# Reading a nanobody interface on a BrnT family toxin

The surface that this nanobody covers on its target, a BrnT family toxin from Mycobacteriaceae, has three parts: a helix rich in charged residues, strands bearing hydrophobic side chains, and a polar loop rich in serine and lysine.

Target sequence: MAMIWDTDRDEHLARHGVTIAQAEEALADPDRVVFIPDYKSKSGRSIRTIGFSSSFGDVLAVFTVQFEGDVYGLTAFRADKRDRGHYIEGGY

Starting nanobody: DVQLVESGGGLVQAGGSLRLSCAASGFIPNVKIEYWGRQAPGKGREWVSDIIIDIGEIYYASSVKGRFTISRDNAKNTLYLQMNNLKPEDTALYYCVKEALAGGRYRKVWGQGTQVTVSS

Backbone model:
Amino acid sequence: MAMIWDTDRDEHLARHGVTIAQAEEALADPDRVVFIPDYKSKSGRSIRTIGFSSSFGDVLAVFTVQFEGDVYGLTAFRADKRDRGHYIEGGY
Amino acid sequence: DVQLVESGGGLVQAGGSLRLSCAASGFIPNVKIEYWGRQAPGKGREWVSDIIIDIGEIYYASSVKGRFTISRDNAKNTLYLQMNNLKPEDTALYYCVKEALAGGRYRKVWGQGTQVTVSS
């Protein structure tokens, strides 16, 4: 049940302008919106978290996956209009 | 050993189009992310586009957004890059990468690349 970010994810997230620390801030946001499973998941194992990252300065979409009893970081990027809408609605 | 094989590169005039394909020689378990990168002569590797396999989320480098489209054929387990309105600056060796979870880490499987040359 641990949340795991492989260190290679720093390079991957950097392509999207995000750091692991910023993704972790969004995952810890008390107002975050979590889809378990991700509403686009075909396997039922992907998770989408929409949360604010203070050091990023905006709402992120953070993607993780359930694998062999743990949760792994996949990627993260700035929330699009749909996911920002989910965050705003979940704030009510 | 599983290998990725890219195809579809070639010589094309500016403004033209190419479609690249990436196929694996065998099964790679637990692939989570696939992406295209490129390397121009004398330059470092540049990421182009990726896709999260399970959910279909896609991201593009700003230099190619609107011109390139990444996609998959899940039945054929083949990754594509449709490249339209090609510019000389797009000249590079294009390679695909698959990222799989194994043993608590992401393992990368690399293709050898396919050359794209855009003439003016």
């Amino acid at each position: 049940m641990a949340m795991i970010w492989d260190t290679d994810r720093d390079e991957h997230l950097a392509r999207h302008g995000v750091t692991i620390a910023q993704a972790e801030e969004a995952l810890a946001d008390p107002d975050r919106v979590v889809f378990i499973p991700d509403y686009k998941s075909k396997s039922g194992r992907s998770i989408r978290t929409i949360g604010f990252s203070s050091s990023f300065g905006d709402v992120l979409a953070v993607f993780t996956v359930q694998f062999e009893g743990d949760v792994y970081g996949l990627t993260a990027f700035r929330a699009d209009k749909r996911d920002r809408g989910h965050y705003i609605e979940g704030g009510y | 050993d599983v290998q990725l094989v890219e195809s579809g590169g070639g010589l094309v005039q500016a403004g033209g189009s190419l479609r690249l394909s990436c196929a694996a020689s065998g099964f790679i378990p637990n692939v989570k992310i696939e992406y295209w990168g490129r390397q121009a002569p004398g330059k470092g590797r540049e990421w182009v586009s990726d896709i999260i396999i399970d959910i279909g989320e896609i991201y593009y480098a700003s230099s190619v957004k609107g011109r390139f489209t990444i996609s998959r054929d899940n039945a054929k387990n083949t990754l594509y890059l449709q490249m339209n309105n090609l510019k000389p600056e797009d000249t590079a060796l294009y390679y695909c990468v698959k990222e799989a979870l194994a043993g608590g880490r992401y393992r990368k499987v690399w293709g050898q690349g396919t050359q794209v040359t855009v003439s003016s």

Nothing here is measured in a laboratory: the structures are computed, and each effect is judged from the modelled interface. Numbering runs sequentially along each chain and follows no antibody scheme. All substitutions are in the binder, mostly in its recognition loops, CDR1 to CDR3. Each step is compared with the reference, the best design so far.

## 1. D54A+E99W

In CDR2, D54 hydrogen-bonds to target S41, S43 and S46 and to the loop backbone. In CDR3, E99 forms a salt bridge with target R9. Replacing them with alanine and tryptophan is predicted to be severely damaging. No reliable complex emerges, plausibly because two polar anchors disappear together, and the start remains the reference.

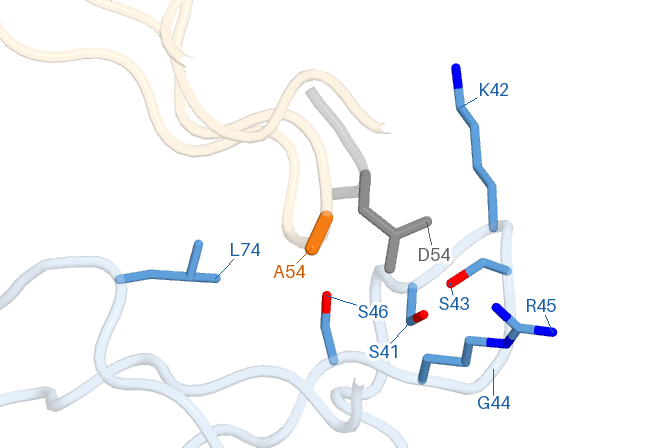
D54A laid onto the reference pose, with the old side chain gray, the new one orange, and target residues including S41, S43 and S46 blue. Each close-up shows one of several predicted models, with close polar atoms joined by dashes; the text follows the consensus of the predictions, so the two can differ.

## 2. E99F+Y106D

E99, the partner of target R9, becomes phenylalanine. Aspartate replaces Y106, a CDR3 residue resting against target D6, D8, R9 and L74. The prediction is strongly damaging, with no dependable binding geometry. Likely causes include the missing salt bridge and a new negative charge beside target D6 and D8.

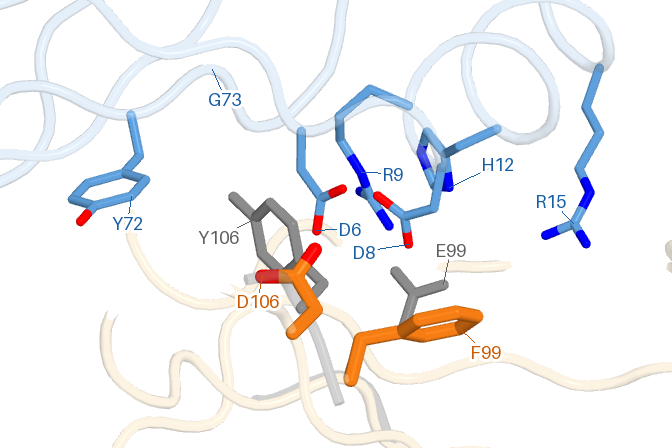
E99F+Y106D laid onto the reference pose, near target D6, D8, R9 and H12.

## 3. Y106F+R107Q

Y106, which also hydrogen-bonds to the backbone of target G73, loses its hydroxyl, while R107, with no steady contact, becomes glutamine. This pair is predicted to be advantageous and becomes the reference. F106 keeps its backbone bond to target D6 and still lies against D6, R9 and L74. The bond to target G73 appears dispensable, although either substitution could supply the gain.

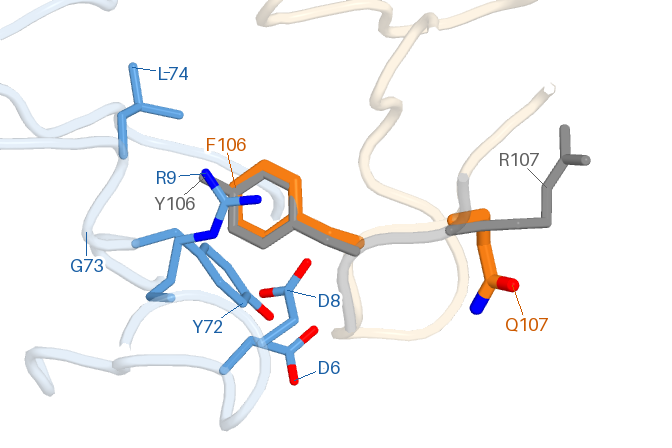
Y106F+R107Q beside target D6, R9, G73 and L74.

## 4. D54L+I55W

Leucine replaces the loop-binding D54, and tryptophan replaces I55, which touches target D38, K40, S41 and F63. The modelled effect is severely damaging. L54 merely leans on target S46, while W55 spreads over a patch including target F35, P37, R48 and F63. The added bulk apparently cannot make up for the lost hydrogen bonds.

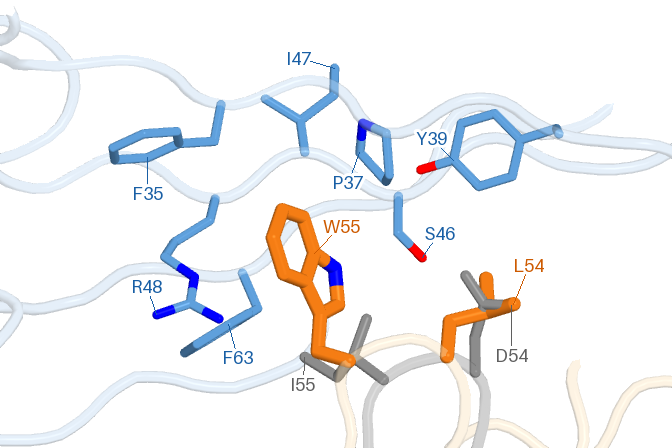
D54L+I55W among target F35, P37, S46, R48 and F63.

## 5. E34D+D54L

The same leucine at the serine-rich loop now accompanies a shortening of E34, a CDR1 residue without steady target contact. The combination is predicted to be highly damaging, and the binder cannot be placed reliably. Suspicion falls on the lost carboxylate at 54, though E34D might disturb the nanobody itself.

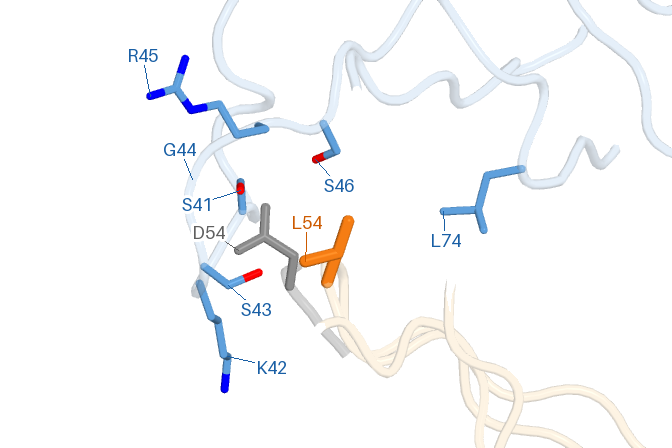
D54L at the target segment from S41 to S46.

## 6. L101V+F106Q

In CDR3, L101 sits against target F67 and Y72, and F106 against target D6, R9 and L74. Changing them to valine and glutamine is predicted to be strongly damaging. No trustworthy complex is available to inspect, but both substitutions remove nonpolar surface that probably helps seat CDR3.

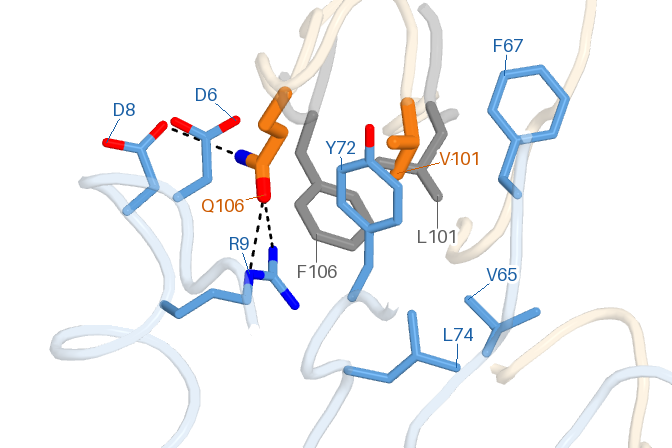
L101V+F106Q near target D6, R9, F67, Y72 and L74.

## 7. E99D+L101F

E99, paired with target R9, shortens, while L101, on target F67 and Y72, becomes aromatic. The computed result is damaging. Both new residues keep those partners and D99 adds a hydrogen bond to target H12, but binder N30 leaves target F67 and binder K108 approaches the like-charged target R9. These indirect changes may outweigh the new bond.

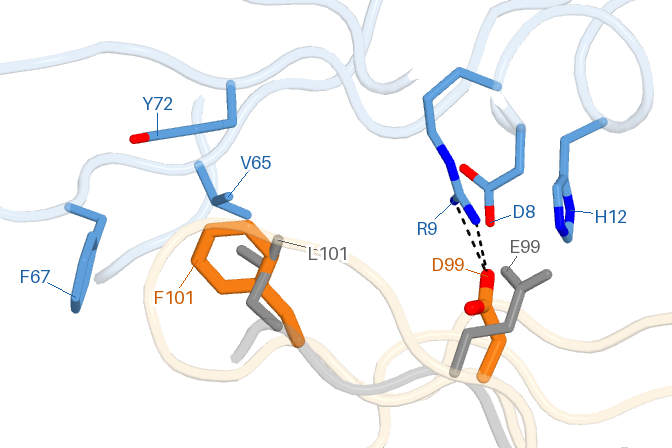
E99D+L101F with target R9, H12, F67 and Y72.

## 8. I52Q+D54L

Glutamine replaces I52, which contacts target F63 and T75, and leucine again replaces D54 at the loop. This is predicted to be very damaging, leaving no convincing arrangement of the two proteins. A plausible reading is a double mismatch, with a polar group facing the strands and a nonpolar one facing the serines.

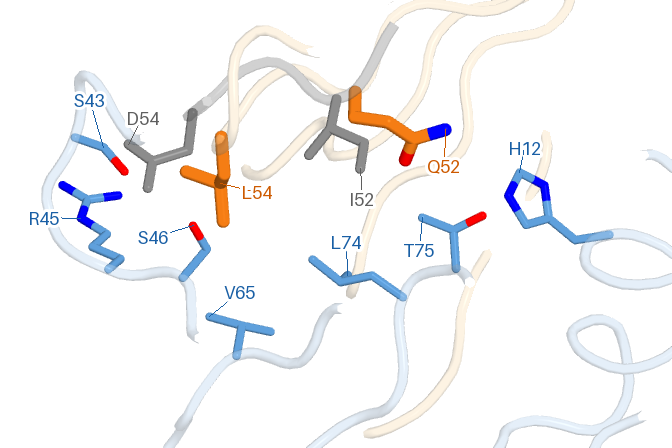
I52Q+D54L near target S43, S46, L74 and T75.

## 9. D54E+K108H

D54, bonded to the target loop, lengthens by one methylene group. Histidine replaces K108 of CDR3, which in the reference only grazes target D8. The pair is predicted to be advantageous and is carried forward. E54 retains the bonds to target S41, S43, S46 and the K42 backbone and also reaches L74, while H108 hydrogen-bonds to target D8. Binder I55 and E57 gain contact with target F77, though some packing elsewhere is lost. The longer acid, the histidine or both may be responsible.

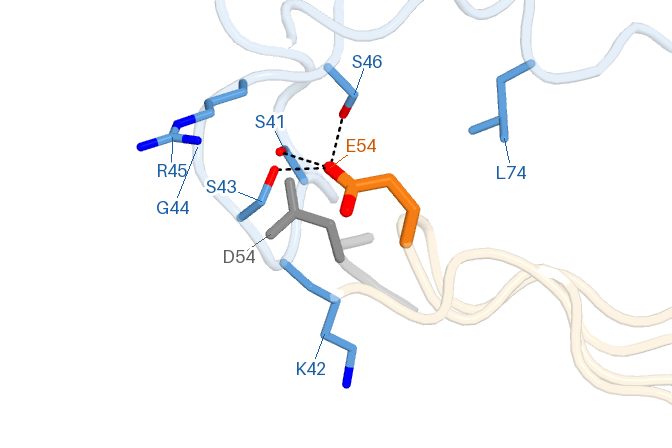
D54E beside target S41, K42, S43, S46 and L74.

## 10. K32Y+R105N

K32 of CDR1 lies against target L74, and R105 of CDR3 makes a salt bridge to target D6 and a hydrogen bond to T7. Tyrosine and asparagine in their places are predicted to be damaging. Y32 adds contacts with target R45 and V65, but N105 only brushes the surface, and binder D50 loses its bond to target H16. The lost polar pairings probably cost more than the tyrosine returns.

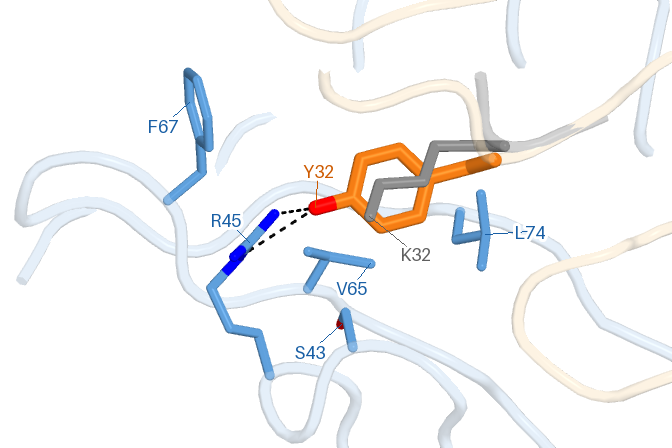
K32Y with target R45, V65 and L74.

## 11. I52T+A100K

I52, now resting on target L74 and T75, becomes threonine, and A100, with no steady contact, becomes lysine. The predicted effect is strongly damaging. T52 retains only target L74, K100 finds no partner, and binder I55 leaves target F77. Poorer hydrophobic packing is a reasonable explanation, although the added charge may also matter.

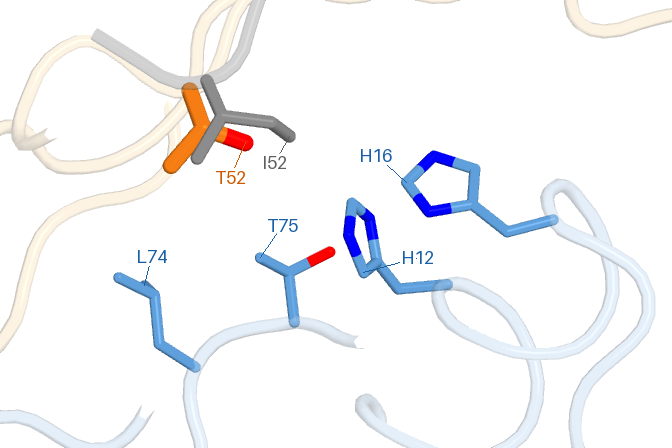
I52T near target H12, H16, L74 and T75.

## 12. E54L+A102S

Leucine takes the place of E54 at the target serines, and serine that of A102, at the edge of target F67. In the prediction, this is severely damaging. L54 touches target V65 but makes no loop hydrogen bonds, and S102 has no lasting contact. Once more, a hydrocarbon seems a poor partner for hydroxyl groups.

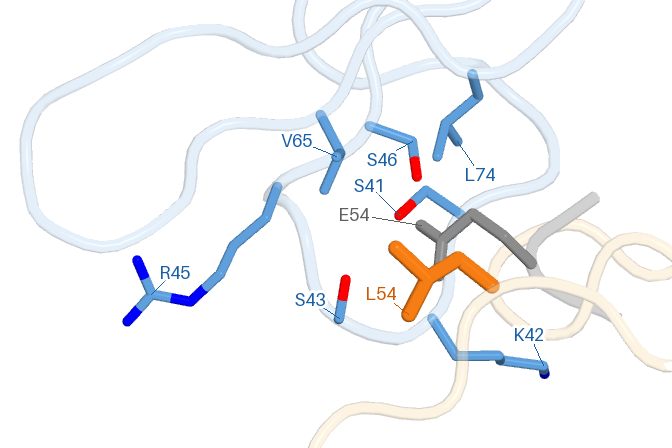
E54L with target S41, S43, S46 and V65.

## 13. I53V+I58T

Two CDR2 isoleucines become smaller: I53, which skims target K42, and I58, which has no steady contact. The change is predicted to be advantageous, giving a new reference. V53 and T58 remain as peripheral as their predecessors, so the contacts do not explain the gain.

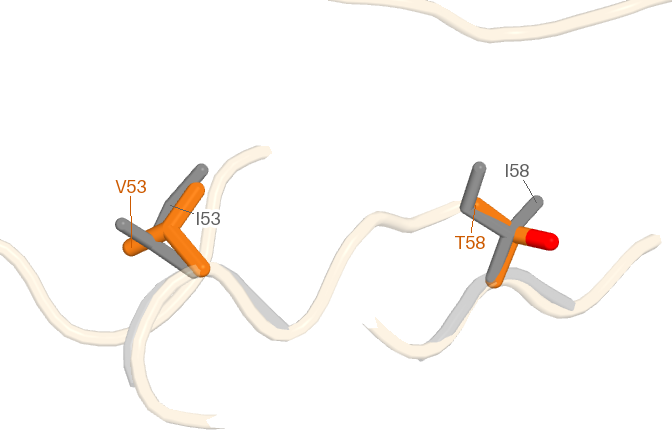
I53V+I58T, with no target residue close enough to be drawn.

## 14. I52L+Y59D

I52, against target T75, becomes its isomer leucine, and Y59 of CDR2, against target H16 and F77, becomes aspartate. Together they are predicted to be highly damaging. L52 adds target F63, and D59 hydrogen-bonds to target H16 but gives up F77. Binder E54 also loses its packing and its backbone bond to target K42, suggesting that CDR2 as a whole sits less well.

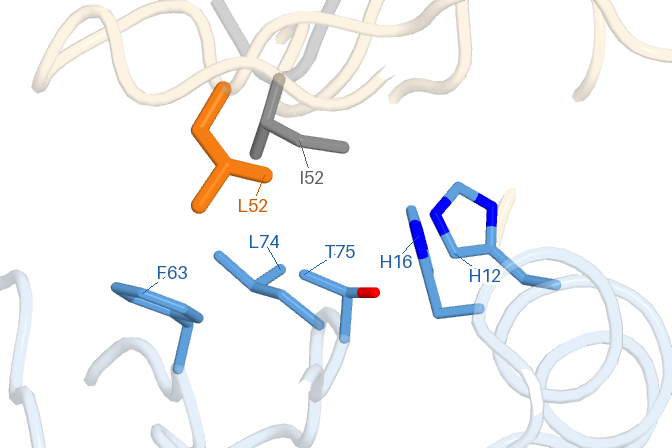
I52L among target H12, H16, F63 and T75.

## 15. E54T+Y59N

Threonine replaces E54 at the loop, and asparagine replaces Y59 on target H16 and F77. The modelled outcome is strongly damaging. N59 keeps both neighbours, whereas T54 bonds only to target S46. The short, neutral threonine probably cannot span the loop, though losing the tyrosine ring may contribute.

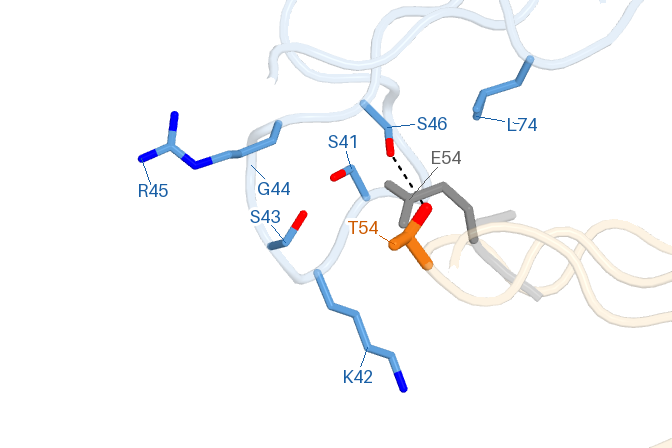
E54T beside target S41, S43, S46 and L74.

## 16. V53Q+F106K

V53, only just in reach of target K42, becomes glutamine, and F106, on target D6, R9 and L74, becomes lysine. This variant is predicted to be severely damaging and yields no credible complex. Lysine presumably lacks the ring's broad packing surface, and it would bring positive charge near target R9.

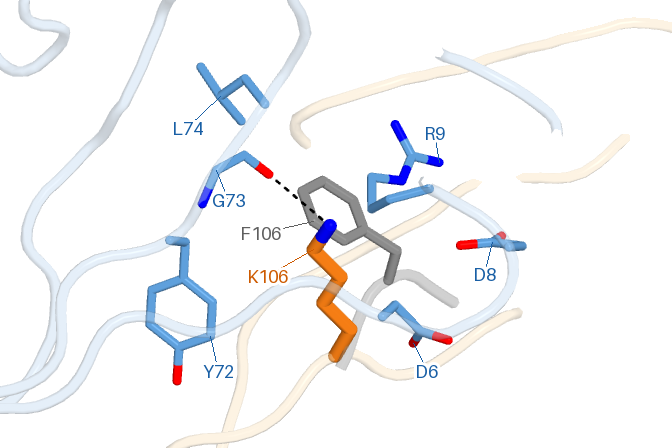
F106K near target D6, D8, R9 and L74.

## 17. D50S+G104V

D50 of CDR2 hydrogen-bonds to target H16, while G104 of CDR3 lightly meets target F67 and Y72. Substituting serine and valine is predicted to be very damaging. S50 has no steady partner, V104 presses on target Y72, and the binder shifts, loosening the hold of E54. Either the lost bond or the new bulk could drive that movement.

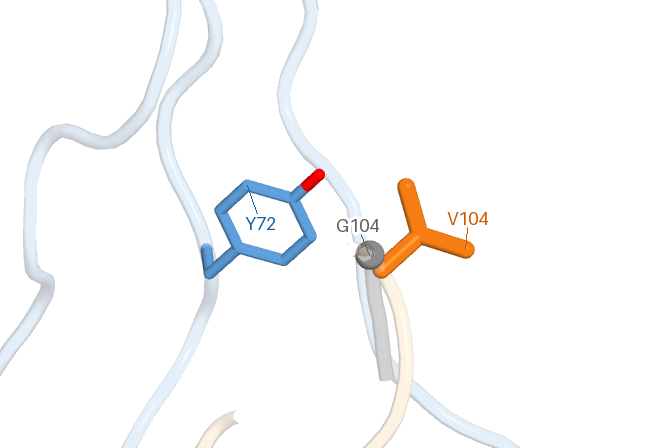
G104V next to target Y72.

## 18. E54S+A102T

The loop-binding E54 becomes serine, and A102, in marginal contact with target F67, becomes threonine. The computed effect is strongly damaging. T102 stays marginal, S54 bonds only to target S46, and binder I55 leaves target F77. As with threonine at 54, a small hydroxyl group seems unable to stand in for a carboxylate.

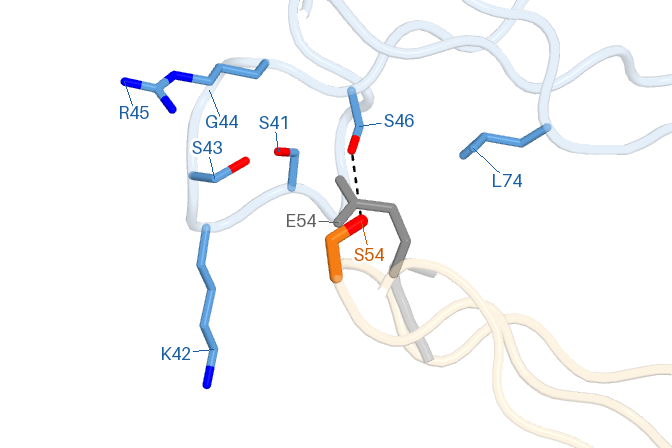
E54S with target S41, S43, S46 and L74.

## What the target wants from a binder

The best design is the reference from step 13, carrying I53V+D54E+I58T+Y106F+R107Q+K108H. Relative to the start, this set is predicted to be strongly advantageous, and the interface is modelled with confidence.

Final nanobody: DVQLVESGGGLVQAGGSLRLSCAASGFIPNVKIEYWGRQAPGKGREWVSDIIVEIGETYYASSVKGRFTISRDNAKNTLYLQMNNLKPEDTALYYCVKEALAGGRFQHVWGQGTQVTVSS

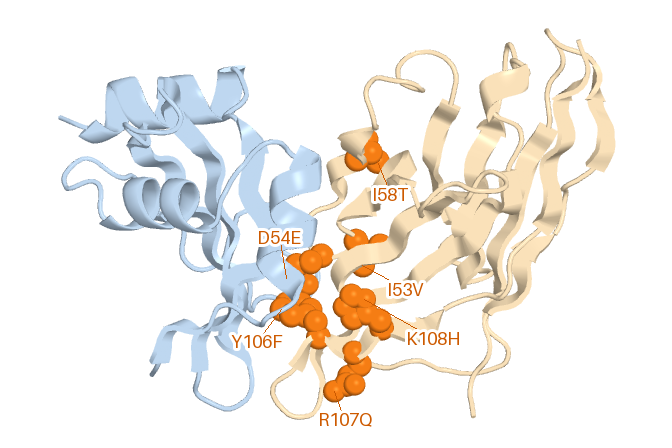
The whole final complex, with the target pale blue, the binder pale orange, and side chains that differ from the start as orange spheres.

Because the substitutions come in pairs, preferences at single positions are inferences. Most consistently, the predictions favor an acid at binder position 54 to bond with target S41, S43 and S46, and the best design uses glutamate. They also favor an aromatic ring at 106, where phenylalanine suffices, against target D6, R9 and L74.

Around these anchors, the favored binder keeps aliphatic I52, I55 and L101 on the target strands and aromatic Y59 against target H16 and F77. Its polar groups complement the helix and adjoining loop: binder D50 meets target H16, binder E99 meets target R9 and R15, binder R105 meets target D6, and binder H108 meets target D8.

The predictions disfavor nonpolar or short neutral residues at 54, polar or charged replacements for the rings at 59 and 106, polar residues at 52 and aromatic ones at 99. Larger side chains at 32, 55, 101 and 104 bring no predicted benefit in the pairs tried, even where they touch more of the target.